User: The target is a bacterial DUF1540 domain-containing protein, possibly a single domain of it. What is its site like?

Target sequence: MIKTVIEMPRVSQCEMVGCVYNSKKRCHAKAITVGDFLSPECDTYLPGSAHVTQVKTDAGVGACKVIGCEFNTDYECSPDEVQLGHQDGMVRCLSYQER

Starting 94-residue minibinder: NLRKEIKEFIEEANKLMKEILLKAAKKYGASKEEVEKRYNSNKEFFDKLYKELPDKKLKALLKAYRIIPGESNIVDIDMKKFKKRFKELLKKAN

In silico complex, binder last:
């Protein structure tokens, strides 16, 4: 199992294979931020023509702007892992739950 | 004072974030427009929180930058000074 750089919720899968940080549906940024204002979108998504390969760590959720999510406490996400994917025309946290 | 030191730290973090994203975009073929979108979204959010949060809650803003969004092993930027400053400020904020 690939770990995050430091302890934080792991992005276990991201369906957005066009992102520069994506390799084989894994995110290889060290951390992402979730939220476009209150919308649970990936705020670190960066579409590009090529992307990373062979990275030691999975991304963690460094901060979450979405205070309406039941897993959000003081801009931190509580689950052990989250999944990101394409939903409603956006790159979205699929683990989002309205409180 | 600590509040001003945290503001300056956040300003430096946002500048580093933009630099990191620009280098990733250049290496992997993303547009500067997409980088600006991420930079502006993050900067606007944390500038707002800095204005609105009471002093004892500013620790949350500091922790949001414990790793800069988009930081990765694919972009080689010296982060020693920044990470040292983070640790100093986190200790003061406790």
């Amino acid at each position: 199992m690939i770990k995050t750089v430091i302890e934080m919720p792991r992005v276990s899968q991201c369906e957005m294979v066009g992102c520069v940080y994506n390799s084989k549906k894994r995110c290889h940024a060290k951390a992402i931020t979730v939220g476009d204002f209150l919308s649970p979108e990936c705020d670190t998504y960066l579409p590009g023509s090529a992307h990373v390969t062979q990275v030691k760590t999975d991304a963690g959720v460094g901060a979450c702007k979405v205070i309406g999510c039941e897993f959000n406490t003081d801009y931190e996400c509580s689950p052990d892992e989250v999944q990101l994917g394409h939903q409603d025309g956006m790159v979205r946290c699929l683990s989002y739950q309205e409180r | 004072n600590l509040r001003k030191e945290i503001k300056e730290f956040i300003e430096e973090a946002n500048k580093l974030m933009k630099e990191i994203l620009l280098k990733a975009a250049k290496k992997y073929g993303a547009s500067k427009e997409e980088v600006e979108k991420r930079y502006n979204s993050n900067k606007e959010f944390f500038d707002k929180l800095y204005k609105e949060l009471p002093d004892k809650k500013l620790k949350a803003l500091l922790k949001a930058y414990r790793i800069i969004p988009g930081e990765s092993n694919i972009v080689d930027i010296d982060m020693k000074k920044f990470k040292k400053r983070f640790k100093e400020l986190l200790k003061k904020a406790n």

Advisor: The site consists of loops that mix aromatic, aliphatic, polar and charged residues. Every structure and binding outcome discussed here is computed rather than measured. Each candidate is made from and compared with the reference, the best design so far.

User: What happens with the binder substitutions Y28H and R38E?

Advisor: This candidate is predicted to bind much more weakly. In the reference, Tyr28 in helix 1 lies against target Val20, Ala50, His51 and Val52, and Arg38 in helix 2 forms a salt bridge with target Asp43. Glutamate might repel that aspartate, but no reliable pose emerges to show it.

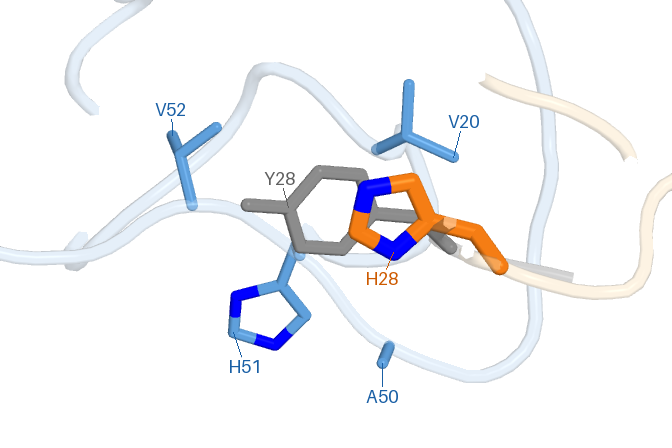
Y28H is overlaid on the earlier pose by target Val20 and His51, with the old side chain gray, the new orange and target residues blue. These views use one predicted model apiece and draw its polar contacts as dashes; the text follows the consensus of the predictions, so the two can differ.

User: What about E34M and F45T, in helix 2?

Advisor: Weaker binding is predicted. Met34 adds contact with target Leu46, but Thr45 meets target Phe37 instead of Lys65 and Tyr75. Threonine probably cannot cover the surface that the phenyl ring does.

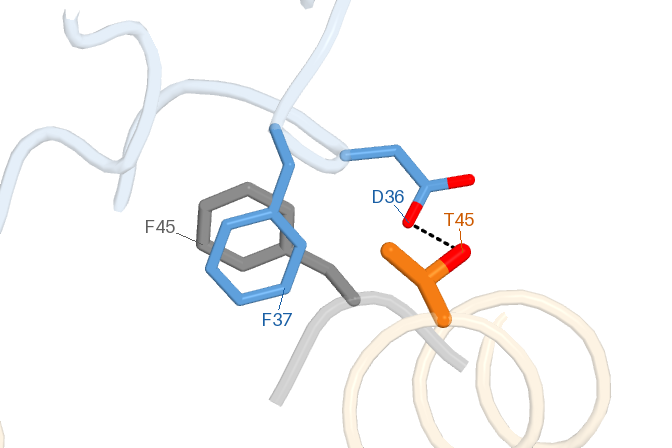
F45T is shown near target Asp36 and Phe37.

User: And R66K with G70A?

Advisor: The pair is predicted to bind far more weakly. Lys66 in helix 3 lacks the arginine's salt bridge to target Glu76. In the following loop, Ala70 loses glycine's backbone hydrogen bonds to target Tyr21 and Ala31, perhaps because even a methyl group fits poorly.

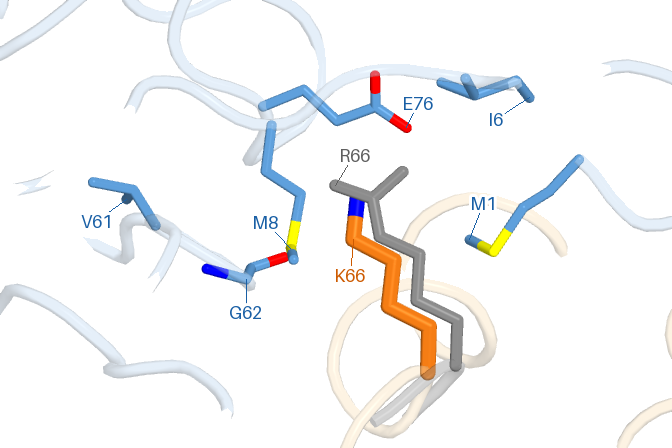
R66K appears with target Ile6, Met8, Gly62 and Glu76.

User: How do Y28N and K57P fare?

Advisor: They weaken predicted binding. Asn28 keeps the backbone hydrogen bonds to target Ser49 and Ala50 but no longer reaches His51 or Val52. Pro57 removes a salt bridge from helix 3 to target Asp74.

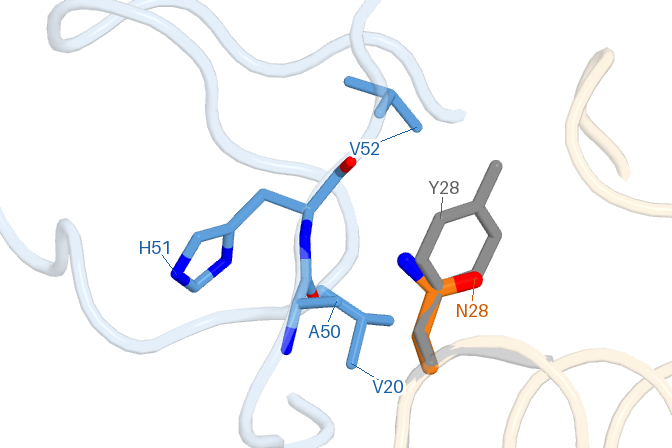
Y28N is shown beside target Val20, Ala50, His51 and Val52.

User: What do Y28I and G70I do?

Advisor: That design is expected to bind much more weakly. Ile28 retains only the packing against target Val20 and Ala50, while Ile70 merely grazes target Ala31. Both positions lose their backbone hydrogen bonds to the target, which branched side chains may hinder.

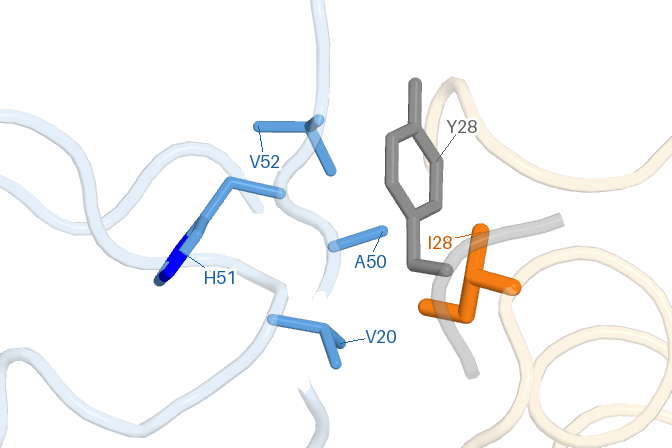
Y28I appears with target Val20, Ala50, His51 and Val52.

User: And E44I with P69S?

Advisor: Binding is predicted to weaken. Position 44 in helix 2 lets go of target Phe37, and loop position 69 leaves target Thr33. The binder shifts and its Gly70 loses its hydrogen bonds to the target, so proline's rigidity may help shape this loop.

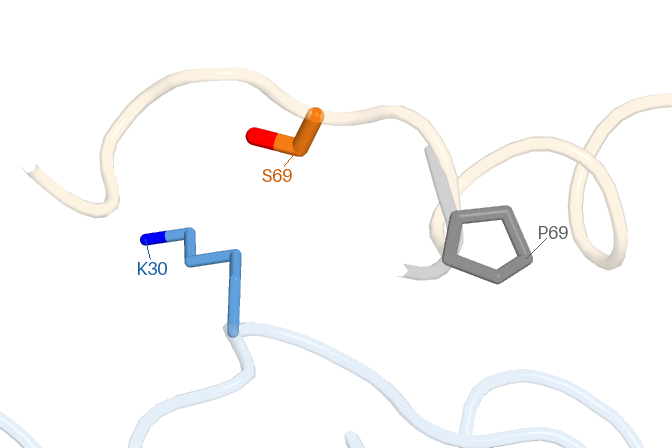
P69S is shown near target Lys30.

User: What about N73P and I74H, further along that loop?

Advisor: This candidate is predicted to bind more tightly and becomes the reference, carrying both substitutions forward. His74 preserves isoleucine's packing against target Tyr21 and Val52, adds Gln54, and hydrogen-bonds to the backbone of target His28. Pro73 also meets target Gln54, whereas Asn73 only brushes target Lys30. A polar ring and a stiffer loop plausibly outweigh the backbone bonds lost with target Lys30 and Ala31, though neither substitution is tested alone.

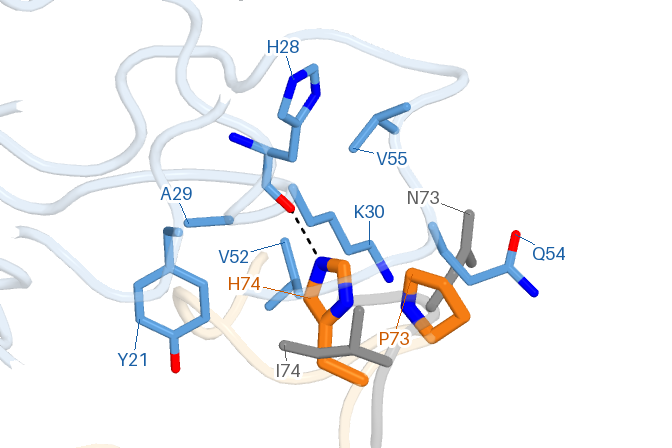
I74H and N73P appear with target Tyr21, His28, Val52 and Gln54.

User: How do A60S and L61F in helix 3 compare?

Advisor: Predicted binding is far weaker. Ala60 rests against target Asp74 and Leu61 against target Tyr75, but neither replacement holds a lasting contact. This helix face may need a close match in size and polarity.

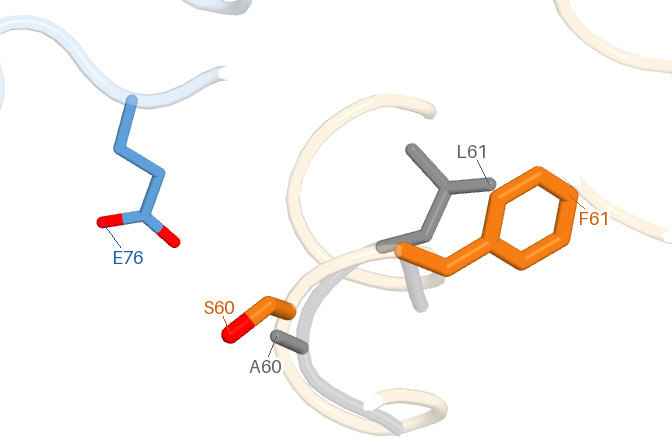
A60S and L61F are shown near target Glu76.

User: And N42S with H74Y?

Advisor: The candidate is predicted to bind more weakly. The shorter Ser42 in helix 2 loses asparagine's hydrogen bonds to target Asp43 and Lys65. Tyr74 keeps most of histidine's partners, trading target Gln54 for Lys56, so its share of the decline is unclear.

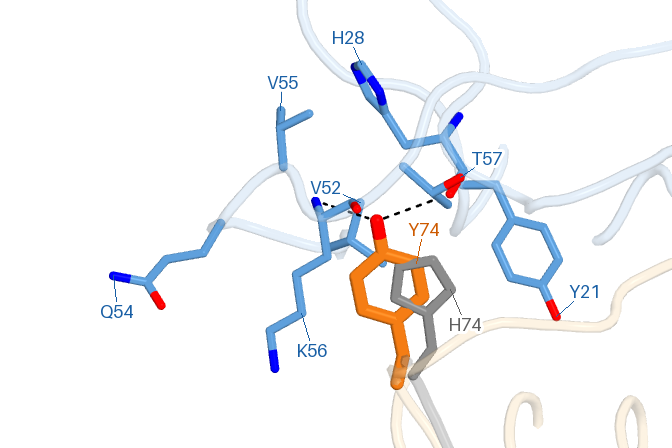
H74Y appears with target Tyr21, His28, Val52 and Lys56.

User: What comes of N42Q and G70W?

Advisor: Modelled binding is weaker. Gln42 hydrogen-bonds to target Thr33 instead of Asp43 and Lys65, and Trp70 loses glycine's backbone bond, which in this reference goes to target Ala29. The binder repositions, possibly to accommodate the bulky ring.

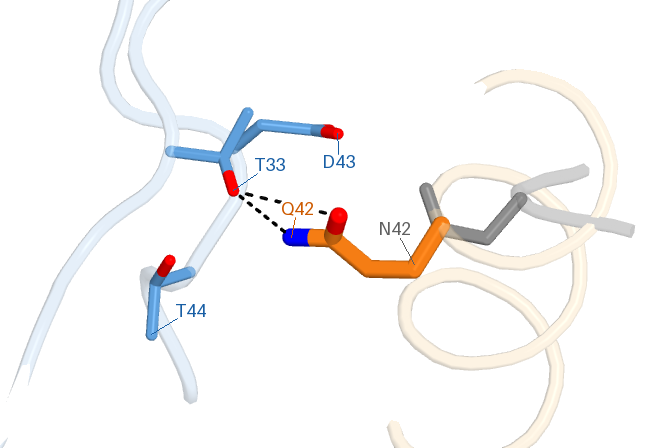
N42Q is shown with target Thr33, Asp43 and Thr44.

User: What about P69S with E88K?

Advisor: This one is predicted to bind more weakly. Pro69 nestles among target Ala31, Ile32, Thr33 and Thr44, whereas serine only skims Lys30 in an altered pose. Position 88 in helix 4 has no lasting target contact either way, making the lost proline the likelier, though unproven, cause.

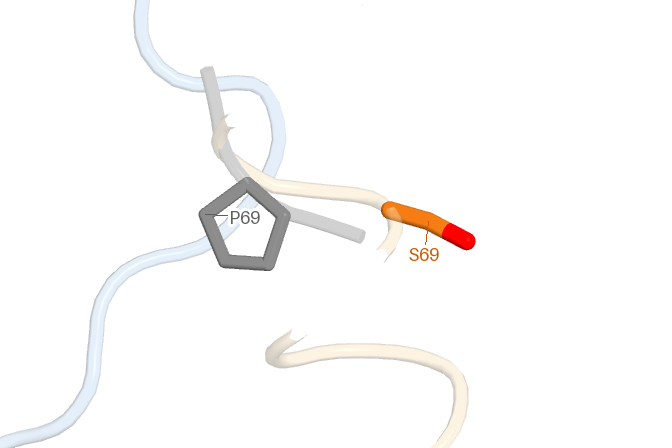
P69S is shown with no target residue close enough to draw.

User: And Y28V with V35F?

Advisor: Much weaker binding is expected. Val28 falls short of target His51 and Val52, and the binder moves. Phe35 in helix 2, despite its bulk, hardly reaches target Leu46, just like the valine it replaces.

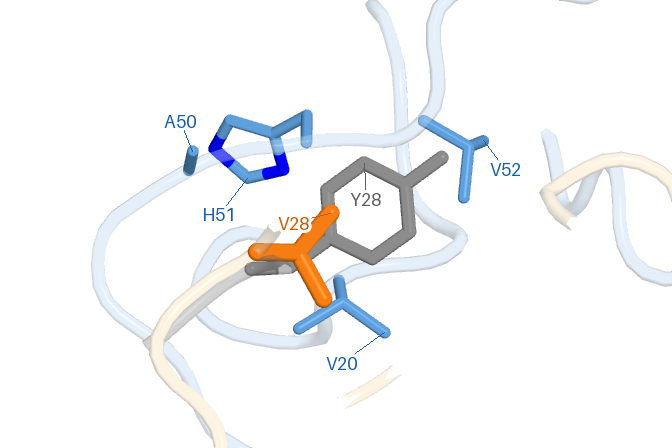
Y28V appears beside target Val20, Ala50, His51 and Val52.

User: How do L21I and L53K fare?

Advisor: Together they weaken predicted binding. Position 21 in helix 1 switches from target Tyr21 to Leu46, and loop position 53 loses target Tyr75. Leucine's shape and nonpolar surface may suit these rings better.

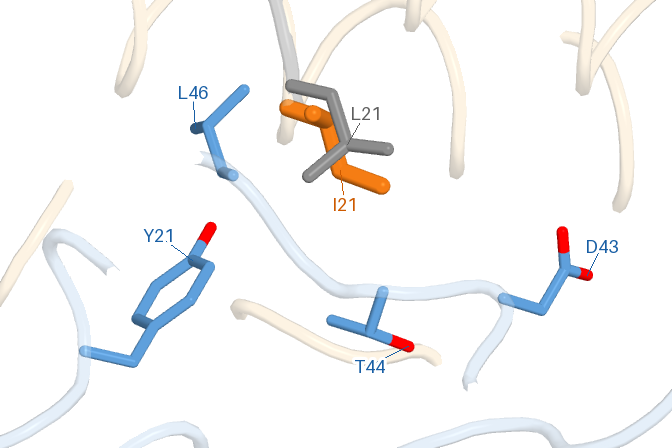
L21I is shown with target Tyr21 and Leu46.

User: What if P69S comes with H74I?

Advisor: That candidate is predicted to bind far more weakly. Ser69 loses the proline's packing and the pose changes. Ile74 still touches target Tyr21 and Val52 but gives up Gln54 and the hydrogen bond to His28. The drop exceeds that for P69S with E88K, suggesting that binder His74 contributes.

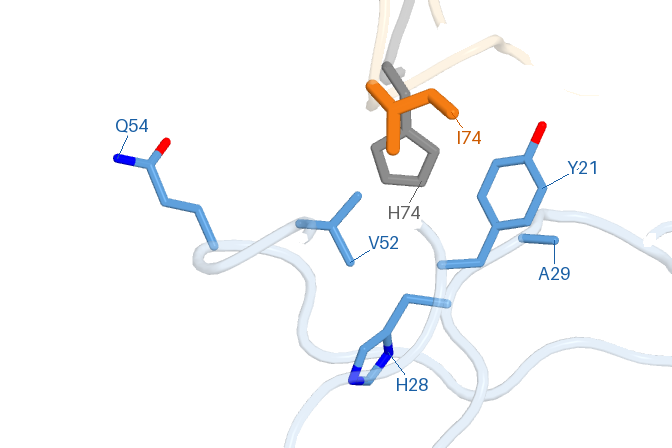
H74I appears with target Tyr21, His28, Val52 and Gln54.

User: And A24Q with L49F?

Advisor: Predicted binding weakens sharply. Gln24 in helix 1 gains a hydrogen bond to target Tyr21, which alanine only grazes. However, Phe49 in helix 2 loses most of leucine's contact with target Tyr75, and binder Leu53 and Ala64 also leave that ring. The larger side chain may disrupt this nonpolar cluster.

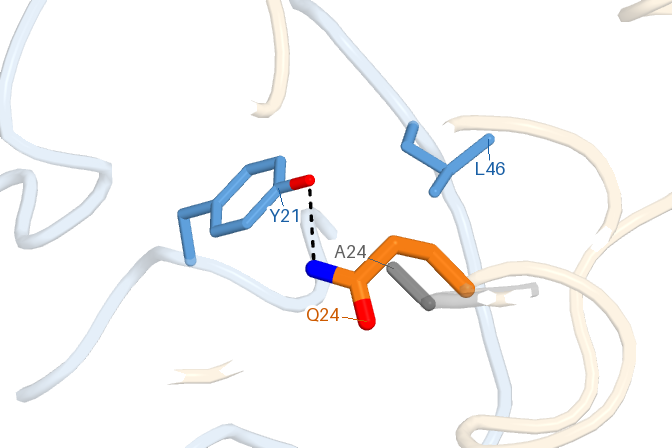
A24Q is shown near target Tyr21 and Leu46.

User: What do K63L and E71R do?

Advisor: The result is predicted to bind more tightly, so both substitutions enter the reference. Position 63 in helix 3 scarcely meets target Glu76 before or after. In the loop, Arg71 replaces a salt bridge to target Lys30 with a nearby like charge, normally unfavorable, yet gains a backbone hydrogen bond to it. Binder Gly70 also regains its bond to target Ala31. Better backbone pairing may compensate, but the contacts do not fully explain the gain.

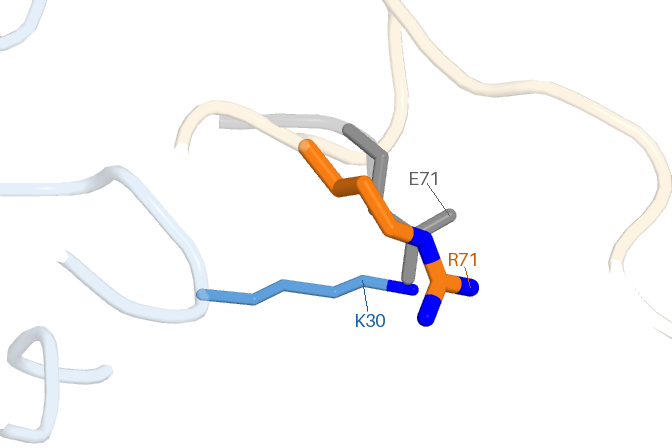
E71R appears beside target Lys30.

User: What about Y28R and L61V?

Advisor: This candidate is predicted to bind much more weakly. Arg28 keeps tyrosine's packing partners, but the shorter Val61 loses target Tyr75, the pose moves, and binder Gly29 loses its backbone bond to target Ser49. Either a flexible chain replacing a ring or the shortened helix 3 side chain could be responsible.

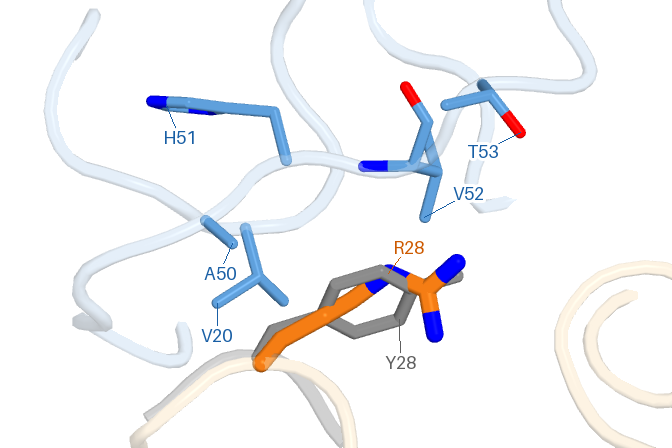
Y28R is shown with target Val20, Ala50, His51 and Val52.

User: Which design is best overall?

Advisor: The one carrying K63L, E71R, N73P and I74H. It is predicted to bind far more tightly than the start, with a confidently modelled interface.

Final sequence: NLRKEIKEFIEEANKLMKEILLKAAKKYGASKEEVEKRYNSNKEFFDKLYKELPDKKLKALLLAYRIIPGRSPHVDIDMKKFKKRFKELLKKAN

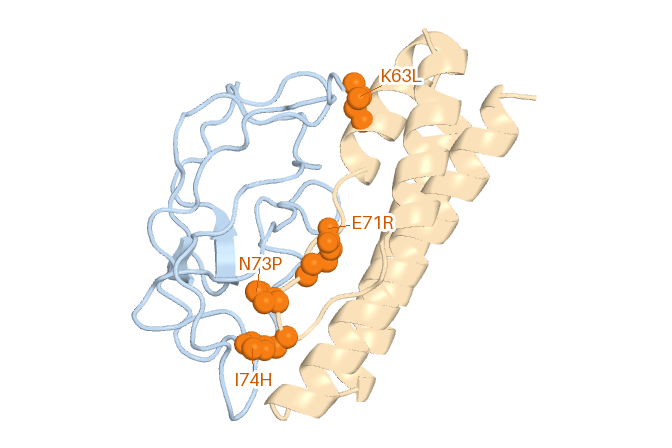
The final complex shows the target in pale blue, the binder in pale orange and the changed side chains as orange spheres.

User: What does this target want from a binder?

Advisor: The predictions favor a binder loop that pairs its backbone with target Lys30 and Ala31, with rigid Pro69 and tiny Gly70, followed by Pro73 and the polar ring of His74. A salt bridge from position 71 appears dispensable, although binder Asp76 supplies one to target Lys30 in the best design.

On the helices, they favor aromatic Tyr28 against target Val20 and Ala50 through Val52, Leu21 against target Tyr21, Phe45 against target Phe37 and Lys65, and aliphatic Leu49, Leu61 and Ala64 around target Tyr75. Binder Arg38, Asn42 and Lys57 provide polar partners for target Asp43, Lys65 and Asp74, respectively.

They argue against replacing binder Tyr28, putting serine at 69, adding a side chain at 70, or resizing the leucines around target Tyr75. Because the substitutions come in pairs, each single-position preference remains an inference.